Q: The target is large ribosomal subunit protein uL24 from Synechococcus sp.: MATASPTRTKMRIRKGDTVQVIAGKDKGKTGEVLRTLPWENRVVVQGVNLRTRHVKPAQEGESGRIVTEEASLHASNVMVYSTDKKVASRVEIVVDKDGNKKRKLKKTGELLD

The starting nanobody, numbered sequentially along its chain, is: QVQLQESGGGLVQPGGSLRLSCSASGSIFGIRSMGWYRQALGKQRELVANISSSGKTFYIDSVKGRFTISRDNAKNMVYLQMNSLKPEDTAVYFCNARPPNPYDPGRIILYWGQGTQVTVSS

Folding the sequences together gives this model.
């Protein structure tokens, strides 16, 4: 099982990344990161950790509705996923010759940025 | 507030094709993406494909190369062309839409249609 880092490392998962769930009831699912919650080290992933709730009508006279949202999950429970190589990988930071930081998948060498 | 209606499901042989359609009506302003989920008997609902308002697509690995999602923004329609169908594609397919949450505009809500059955068997 993946473990959370005990150090103050920056979250390397960003909105728009494709990730795979590596632990829990949704293990194996892949999806796009819809948003990040950096203060909590959590992410919201499309199609993962779905919860259903009733929503109050927005306008007078309308019925309430049943809607679904993704609840967040801890970032340690996902890894960035290469759809081309079909593998989840940790991310490392590399610096190009112009000094710009790029994210790179350790297992595949793919640049994310 | 958003109403979604699917059509195009049915019974088809392995290797066959189906085209699902979904129309959105009601309070459709601000819908950011539309997509398809599926739920096989005894399993959790899973994402199949998604398309943003700008046309960016996403597919799960098991359908990539076989399914194509497309969107007609003028008609608020989303389509799923399903080719090379396999028995494991058998499920109820649900259209979804993602408008802004009226109570928290930074969050996105997922609305569902009624679902359409797709059955792949000989």
């Amino acid at each position: 099982m993946a473990t959370a880092s005990p150090t103050r490392t920056k979250m390397r998962i960003r909105k728009g990344d494709t990730v795979q769930v590596i632990a829990g009831k949704d293990k194996g699912k892949t999806g796009e990161v819809l948003r990040t919650l950096p203060w909590e080290n959590r992410v919201v992933v499309q199609g993962v950790n779905l919860r259903t709730r009733h929503v109050k009508p927005a306008q007078e006279g309308e019925s309430g509705r049943i809607v679904t949202e993704e609840a967040s999950l801890h970032a340690s429970n996902v890894m960035v996923y290469s759809t081309d190589k079909k593998v989840a990988s940790r991310v490392e930071i590399v610096v190009d010759k112009d000094g710009n930081k790029k994210r790179k998948l350790k297992k595949t060498g793919e640049l994310l940025d | 507030q958003v109403q979604l209606q699917e059509s195009g499901g049915g019974l088809v042989q392995p290797g066959g094709s189906l085209r699902l359609s979904c129309s959105a009506s009601g309070s459709i302003f601000g819908i950011r993406s539309m997509g398809w989920y599926r739920q096989a008997l005894g399993k959790q609902r899973e994402l199949v494909a998604n398309i943003s308002s700008s046309g960016k697509t996403f597919y799960i690995d098991s359908v990539k190369g076989r399914f194509t999602i497309s969107r007609d923004n003028a008609k608020n329609m989303v389509y799923l062309q399903m080719n090379s169908l396999k028995p494991e594609d058998t499920a109820v397919y649900f259209c979804n839409a993602r408008p802004p949450n009226p109570y928290d505009p930074g969050r996105i809500i997922l609305y569902w249609g009624q679902g359409t059955q797709v059955t792949v068997s000989s």

All structures and outcomes here come from computation, not from experiment. What does L110Y do to the starting design?

A: Computed binding goes down. Leu110, in the binder's CDR3, rests against target Thr68, and their backbones share a hydrogen bond. The mutant cannot be placed reliably, so its contacts are unknown, but a bulky, rigid ring may disturb that close pairing. The starting design remains the reference, the best so far.

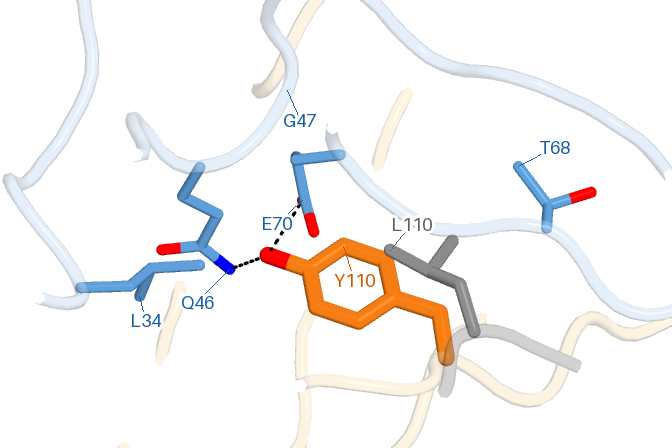
L110Y near target Thr68 and Glu70, with the old side chain gray, the new one orange and target residues blue. In every panel, a dashed line is a polar contact in that particular model; some don't hold up in repeat predictions, and the text doesn't count them.

Q: What about Y103F+G106I+L110I+Y111D, all in CDR3?

A: This is a poorer predicted binder, with no dependable pose. In the reference, binder Tyr103 and Gly106 only graze the target, Leu110 pairs with target Thr68, and Tyr111 lies against target Arg65 and Val67, hydrogen bonding to the arginine. Aspartate might suit Arg65 but offers little to the nonpolar valine. No single edit can be blamed, and none is kept.

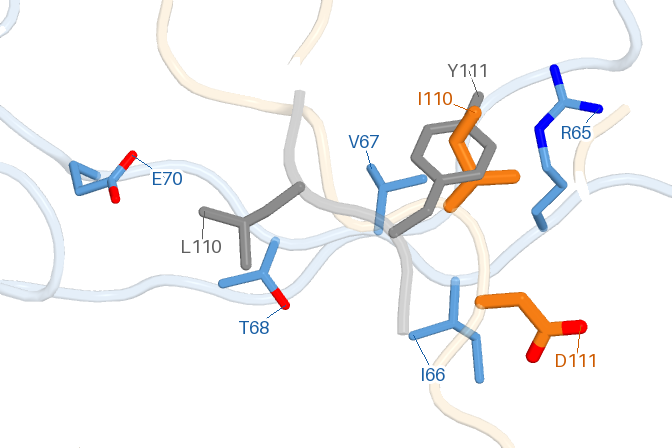
L110I and Y111D, overlaid on the reference pose, near target Arg65, Val67 and Thr68.

Q: How does I108S fare?

A: Computed binding goes up, and this mutant becomes the reference. Isoleucine and serine at this CDR3 position both just brush target Glu69, while binder Phe58 in CDR2 gains contact with target Thr18. A small polar residue may suit a largely unburied spot, though the local contacts do not explain the gain.

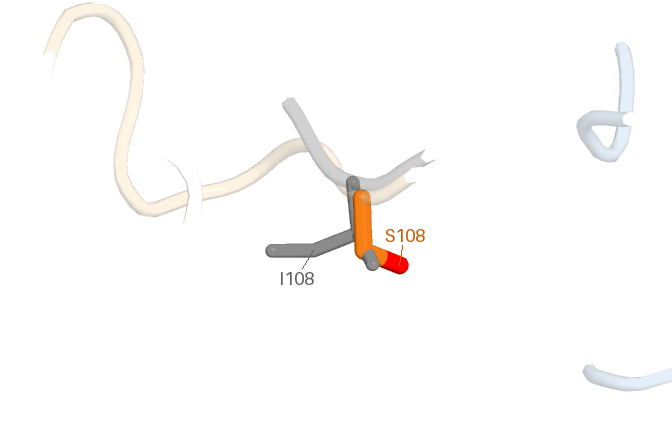
I108S, with no target residue close enough to be drawn.

Q: And I109V, next door?

A: Computed binding is essentially unchanged. Both side chains sit against target Val67, so isoleucine's extra carbon seems to add little to this hydrophobic contact. The reference keeps Ile109.

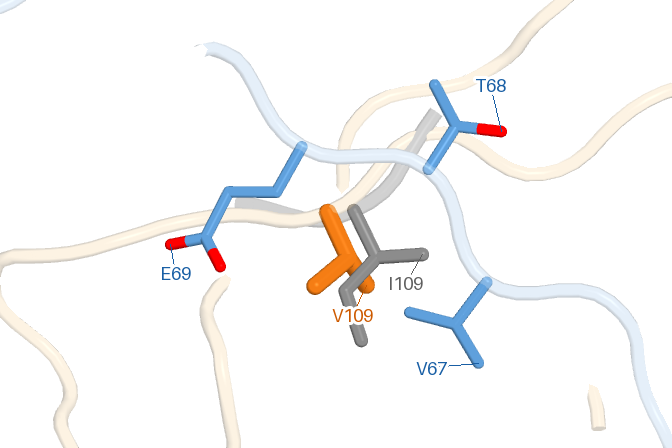
I109V beside target Val67, Thr68 and Glu69.

Q: What happens with F58W in CDR2?

A: It makes a poorer predicted binder and is dropped. Binder Phe58 lies across target Thr18, Thr30 and Gly31, whereas tryptophan only skims the latter two. The binder also loses Asn50's packing against target Gln46, Lys64's salt bridge to target Asp84 and Gly106's backbone hydrogen bond to target Arg35. The larger ring may shift how the whole nanobody sits.

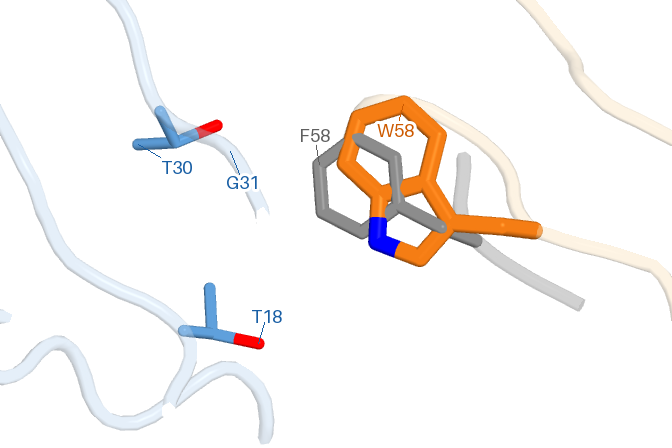
F58W beside target Thr18, Thr30 and Gly31.

Q: What comes of F58E+R98N+G106I+R107K?

A: Computed binding falls sharply, and the mutant has no trustworthy placement. The edits remove the binder's Phe58 ring, the Arg98 salt bridge to target Glu70 and the flexible Gly106, whose backbone bonds to target Arg35. Lysine at 107 keeps the charge that pairs with target Glu69. Any of these changes could contribute, and the reference stands.

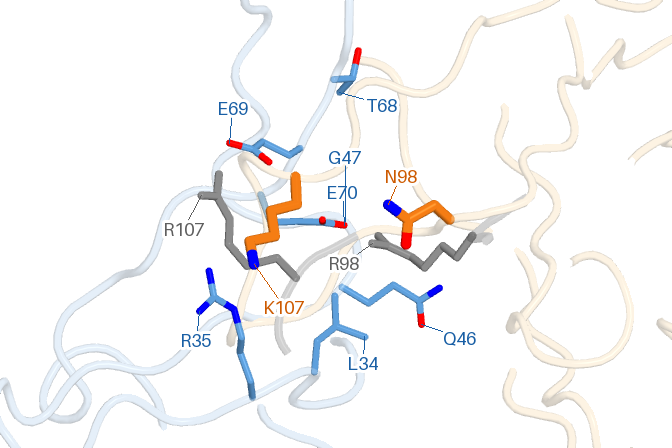
R107K and R98N, overlaid on the reference pose, near target Arg35, Glu69 and Glu70.

Q: And N50T+F58Y+S108T+I109K?

A: The result is a much poorer predicted binder whose pose is uncertain, so it is set aside. Threonine may be too short to reproduce binder Asn50's hydrogen bond to target Gln46, and lysine puts a charge where Ile109 meets target Val67. The added hydroxyl at 58 and methyl at 108 cannot be judged separately.

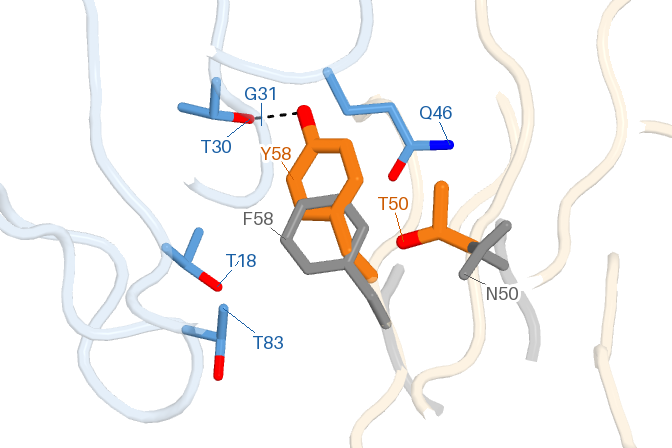
F58Y and N50T near target Thr30, Gly31 and Gln46.

Q: What does F58D do alone?

A: Computed binding drops steeply, leaving no reliable pose and the same reference. Target Gly31 has no side chain, so it and the nearby threonines offer a surface that a flat ring can cover. A short, charged aspartate probably cannot do that job.

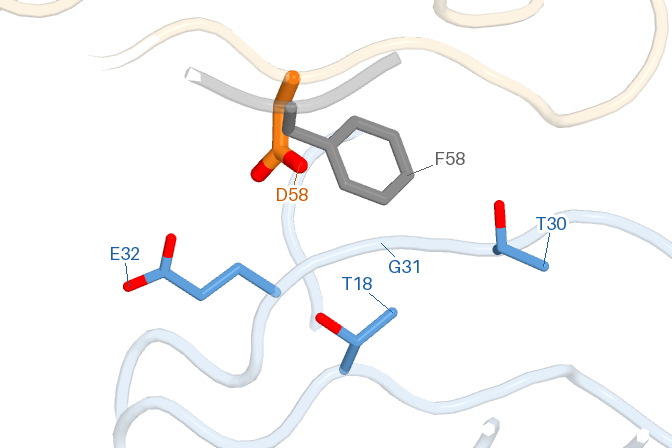
F58D near target Thr18, Thr30, Gly31 and Glu32.

Q: How about S53N+N101D+I109V+Y111W?

A: This is a better predicted binder and the new reference. Binder Tyr111 has no steady contact in the outgoing reference, but Trp111 lies against target Arg65 and Val67, plausibly helped by its broader ring. Asp101 in CDR3 forms a salt bridge with target Arg53, though it also approaches the like-charged target Glu69. Val109 still meets target Val67, and CDR2 position 53 has no lasting contact either way. Elsewhere, binder Lys56 gains a salt bridge to target Glu32, and Phe58 loses target Thr18. The credit belongs to the edits as a set.

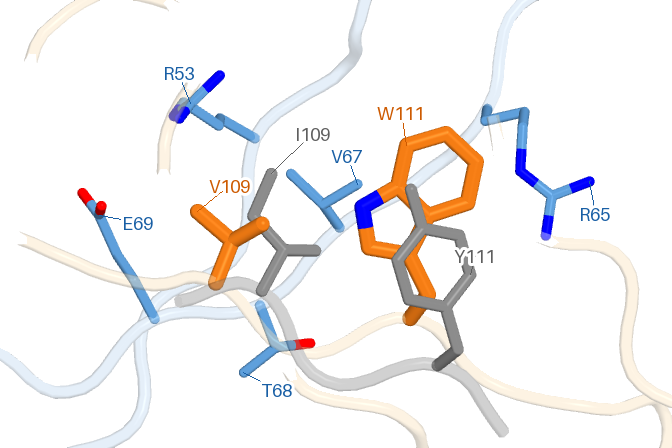
I109V and Y111W near target Arg65 and Val67.

Q: What is the effect of N50Y+F58W?

A: Computed binding goes down a long way, and neither edit is kept. Binder Tyr50 still touches target Gln46 but hydrogen bonds to target Glu32 instead, while Trp58 covers target Thr30 and Gly31. Binder Arg98 picks up a hydrogen bond to Gln46, and framework Asp61 loses its packing against target Tyr81 and Lys86. The enlarged CDR2 side chains may pry that edge of the interface away.

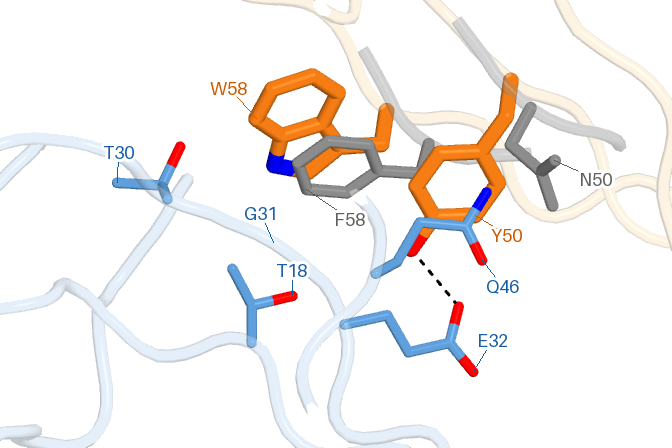
F58W and N50Y near target Thr30, Gly31, Glu32 and Gln46.

Q: And F58Y+L110M?

A: The mutant is a far poorer predicted binder, so the reference holds. Binder Tyr58 hydrogen bonds to target Thr30 and contacts Thr18 and Gly31. Met110 preserves the pairing with target Thr68 and also reaches target Leu50. These contacts look favorable and do not account for the loss.

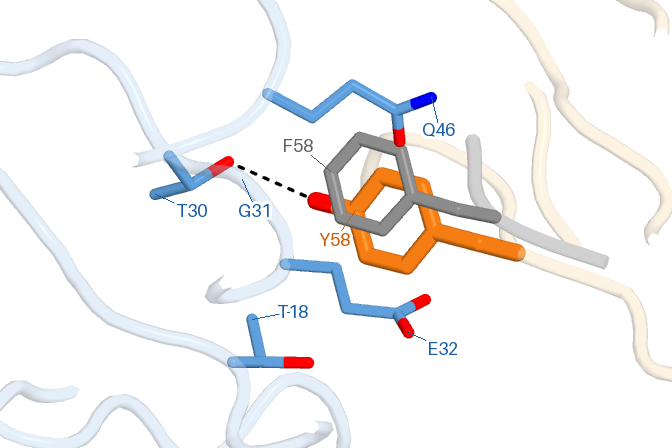
F58Y beside target Thr18, Thr30 and Gly31.

Q: What does N53P+V109L give?

A: A large fall in computed binding, with no credible pose. Binder Asn53 has no steady target contact, but proline could distort CDR2. Leucine branches differently from Val109 and might fit less well against target Val67. Either could be responsible, and both are discarded.

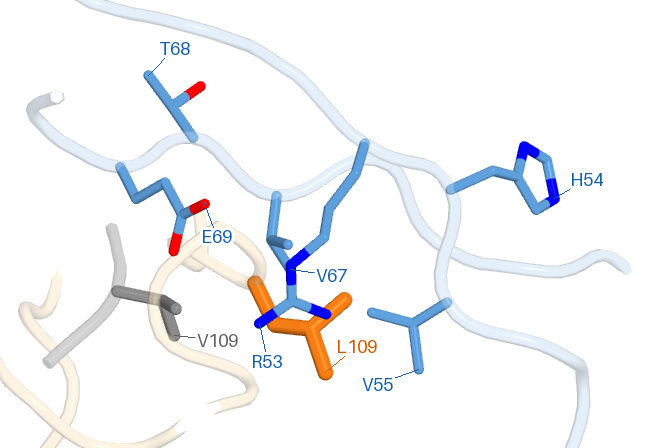
V109L, overlaid on the reference pose, near target Arg53, Val55 and Val67.

Q: What if N53S+D101N+S108I+V109I restores those starting residues?

A: Computed binding goes down substantially, and the reference stays. Binder Asn101 lacks the salt bridge to target Arg53, Ile108 now touches target Leu34, Ile109 still meets target Val67, and Ser53 makes no steady contact. Only Y111W separates this mutant from the start, so tryptophan alone does not reproduce the gains. Losing Ser108, which helped on its own, may be part of the reason.

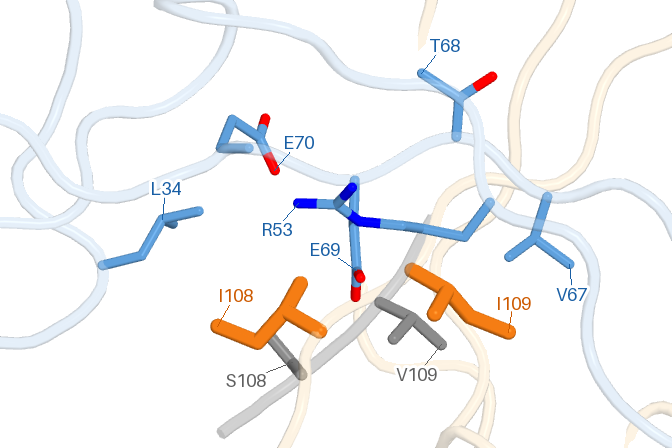
V109I and S108I near target Leu34, Val67 and Glu69.

Q: How does R98F fare?

A: It yields a much poorer predicted binder that cannot be positioned with confidence. Arg98 in the binder's CDR3 forms a salt bridge with target Glu70, which phenylalanine cannot replace. With no other edit involved, this suggests that the charge pair matters, and arginine stays.

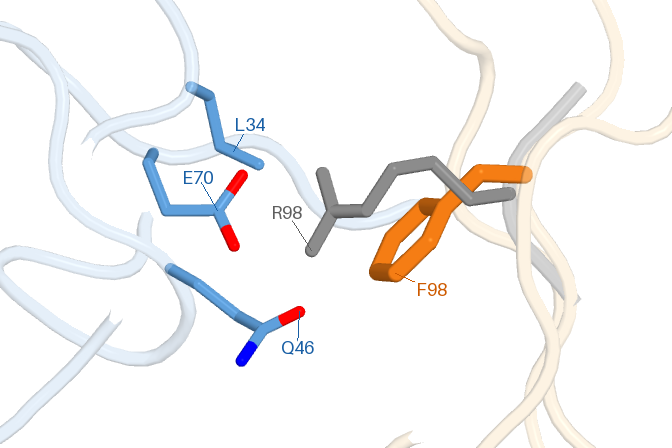
R98F, overlaid on the reference pose, near target Leu34, Gln46 and Glu70.

Q: And R98T+S108R?

A: Computed binding is far lower, and the edits are not kept. Binder Thr98 makes no steady contact, while Arg108 takes over the salt bridge to target Glu70 and leans on target Leu34 and Gln46. Binder Asp101 loses its bridge to target Arg53, and Asp61 loses contact with target Lys86. Supplying the charge from another position apparently does not preserve the wider fit.

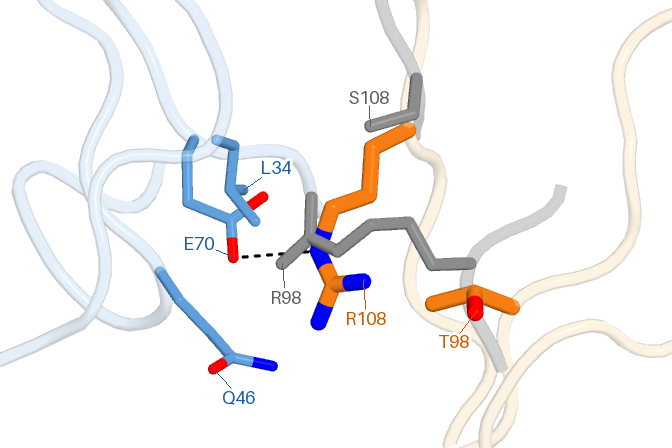
S108R and R98T near target Leu34, Gln46 and Glu70.

Q: What happens with P99A+D101N in CDR3?

A: Computed binding goes up, making this the reference. Neither proline nor alanine at binder position 99 holds a target contact. Asn101 gives up the salt bridge to target Arg53 but also removes the negative charge near target Glu69, which it only grazes. Less repulsion or a more relaxed loop may help, though the edits' shares are unknown. The Arg53 bridge is evidently dispensable here.

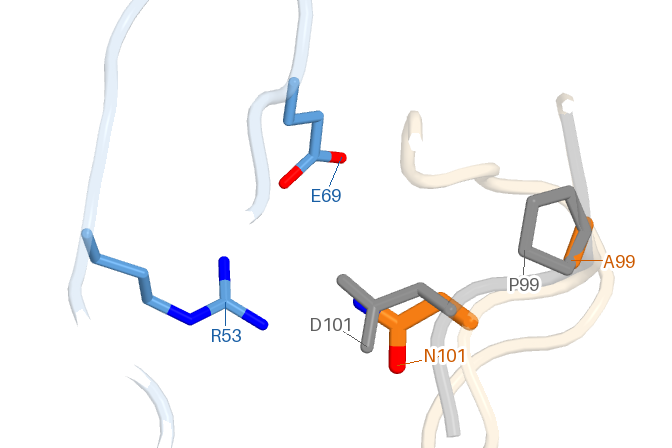
D101N and P99A near target Arg53 and Glu69.

Q: What about N50A+F58G+G106D+L110F?

A: This is a far poorer predicted binder with no settled pose, and it is dropped. The binder loses the Asn50 amide that bonds to target Gln46 and the Phe58 ring over target Thr30 and Gly31. It also gains a charge near target Arg35 and a ring at the pairing with target Thr68. The stripped CDR2 is a plausible cause, but nothing isolates it.

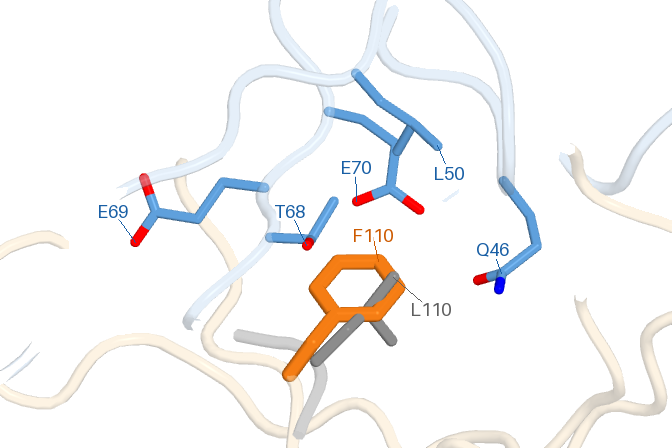
L110F near target Leu50, Thr68 and Glu70.

Q: And F58Y+R107S?

A: Computed binding declines sharply, so the reference is retained. Binder Tyr58 hydrogen bonds to target Thr30, including its backbone, in place of phenylalanine's packing. Ser107 only skims target Arg35 and Glu69, whereas Arg107 lies against the former, despite their like charges, and forms a salt bridge with the latter. Binder Gln1 also loses its hydrogen bond to target Arg65. The lost bridge may matter, but tyrosine at 58 appears in other failing mutants too.

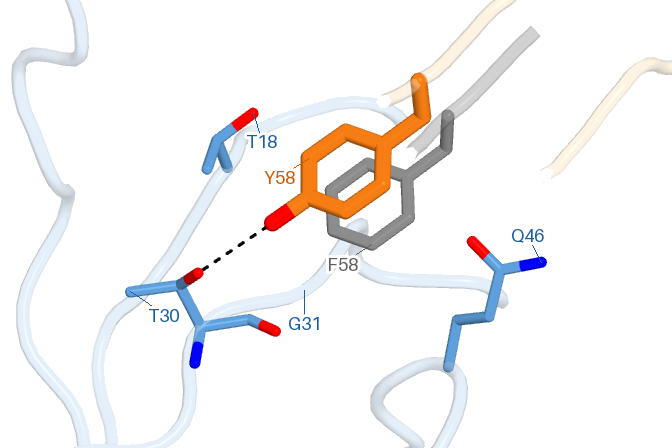
F58Y near target Thr18, Thr30 and Gly31.

Q: What does F58K+N101R+S108R+L110F do?

A: It makes a much poorer predicted binder, without a reliable pose, and is not kept. Lysine replaces the binder's ring over target Thr30 and Gly31, and phenylalanine may crowd target Thr68. Arginines at 101 and 108 could reach target Glu69, but target Arg35 and Arg53 might repel them. These effects cannot be separated.

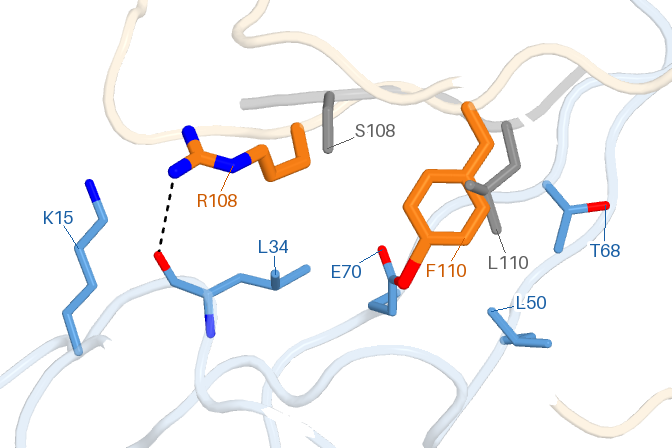
L110F and S108R near target Leu34, Leu50, Thr68 and Glu70.

Q: Which design is best overall?

A: The reference carrying S53N+P99A+I108S+I109V+Y111W is a far better predicted binder than the start, although its modelled interface is only moderately certain. Its sequence is: QVQLQESGGGLVQPGGSLRLSCSASGSIFGIRSMGWYRQALGKQRELVANISNSGKTFYIDSVKGRFTISRDNAKNMVYLQMNSLKPEDTAVYFCNARAPNPYDPGRSVLWWGQGTQVTVSS

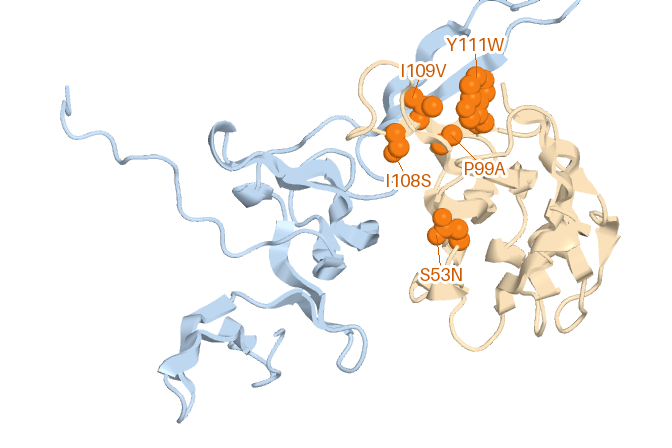
The final complex, with the target pale blue, the binder pale orange and side chains that differ from the start as orange spheres.

Q: What does this target want from a binder?

A: The predictions favor a CDR3 that runs along the target strand from Arg65 to Glu70. Binder Leu110 pairs backbones with Thr68, Trp111 covers Arg65 and Val67, and Arg98 and Arg107 supply positive partners for Glu70 and Glu69. Position 109 accepts valine or isoleucine, and 108 does better with serine than isoleucine. In CDR2, they favor phenylalanine at 58 over target Thr30 and Gly31, and asparagine at 50 for its hydrogen bond to target Gln46.

The binder's framework contributes too, though no edit tests it: Gln1 meets target Arg65, Tyr37 meets Gly47, Leu47 meets Gln46, Asp61 meets Tyr81 and Lys86, and Trp112 meets Thr68.

Single edits argue against tryptophan or aspartate at binder position 58, phenylalanine at 98 and tyrosine at 110. The case for keeping Asn50 and Arg107 rests only on combined edits. Extra hydrogen bonds or salt bridges do not reliably raise computed binding, so the predictions favor preserving these core contacts while adjusting the CDR3 residues around them.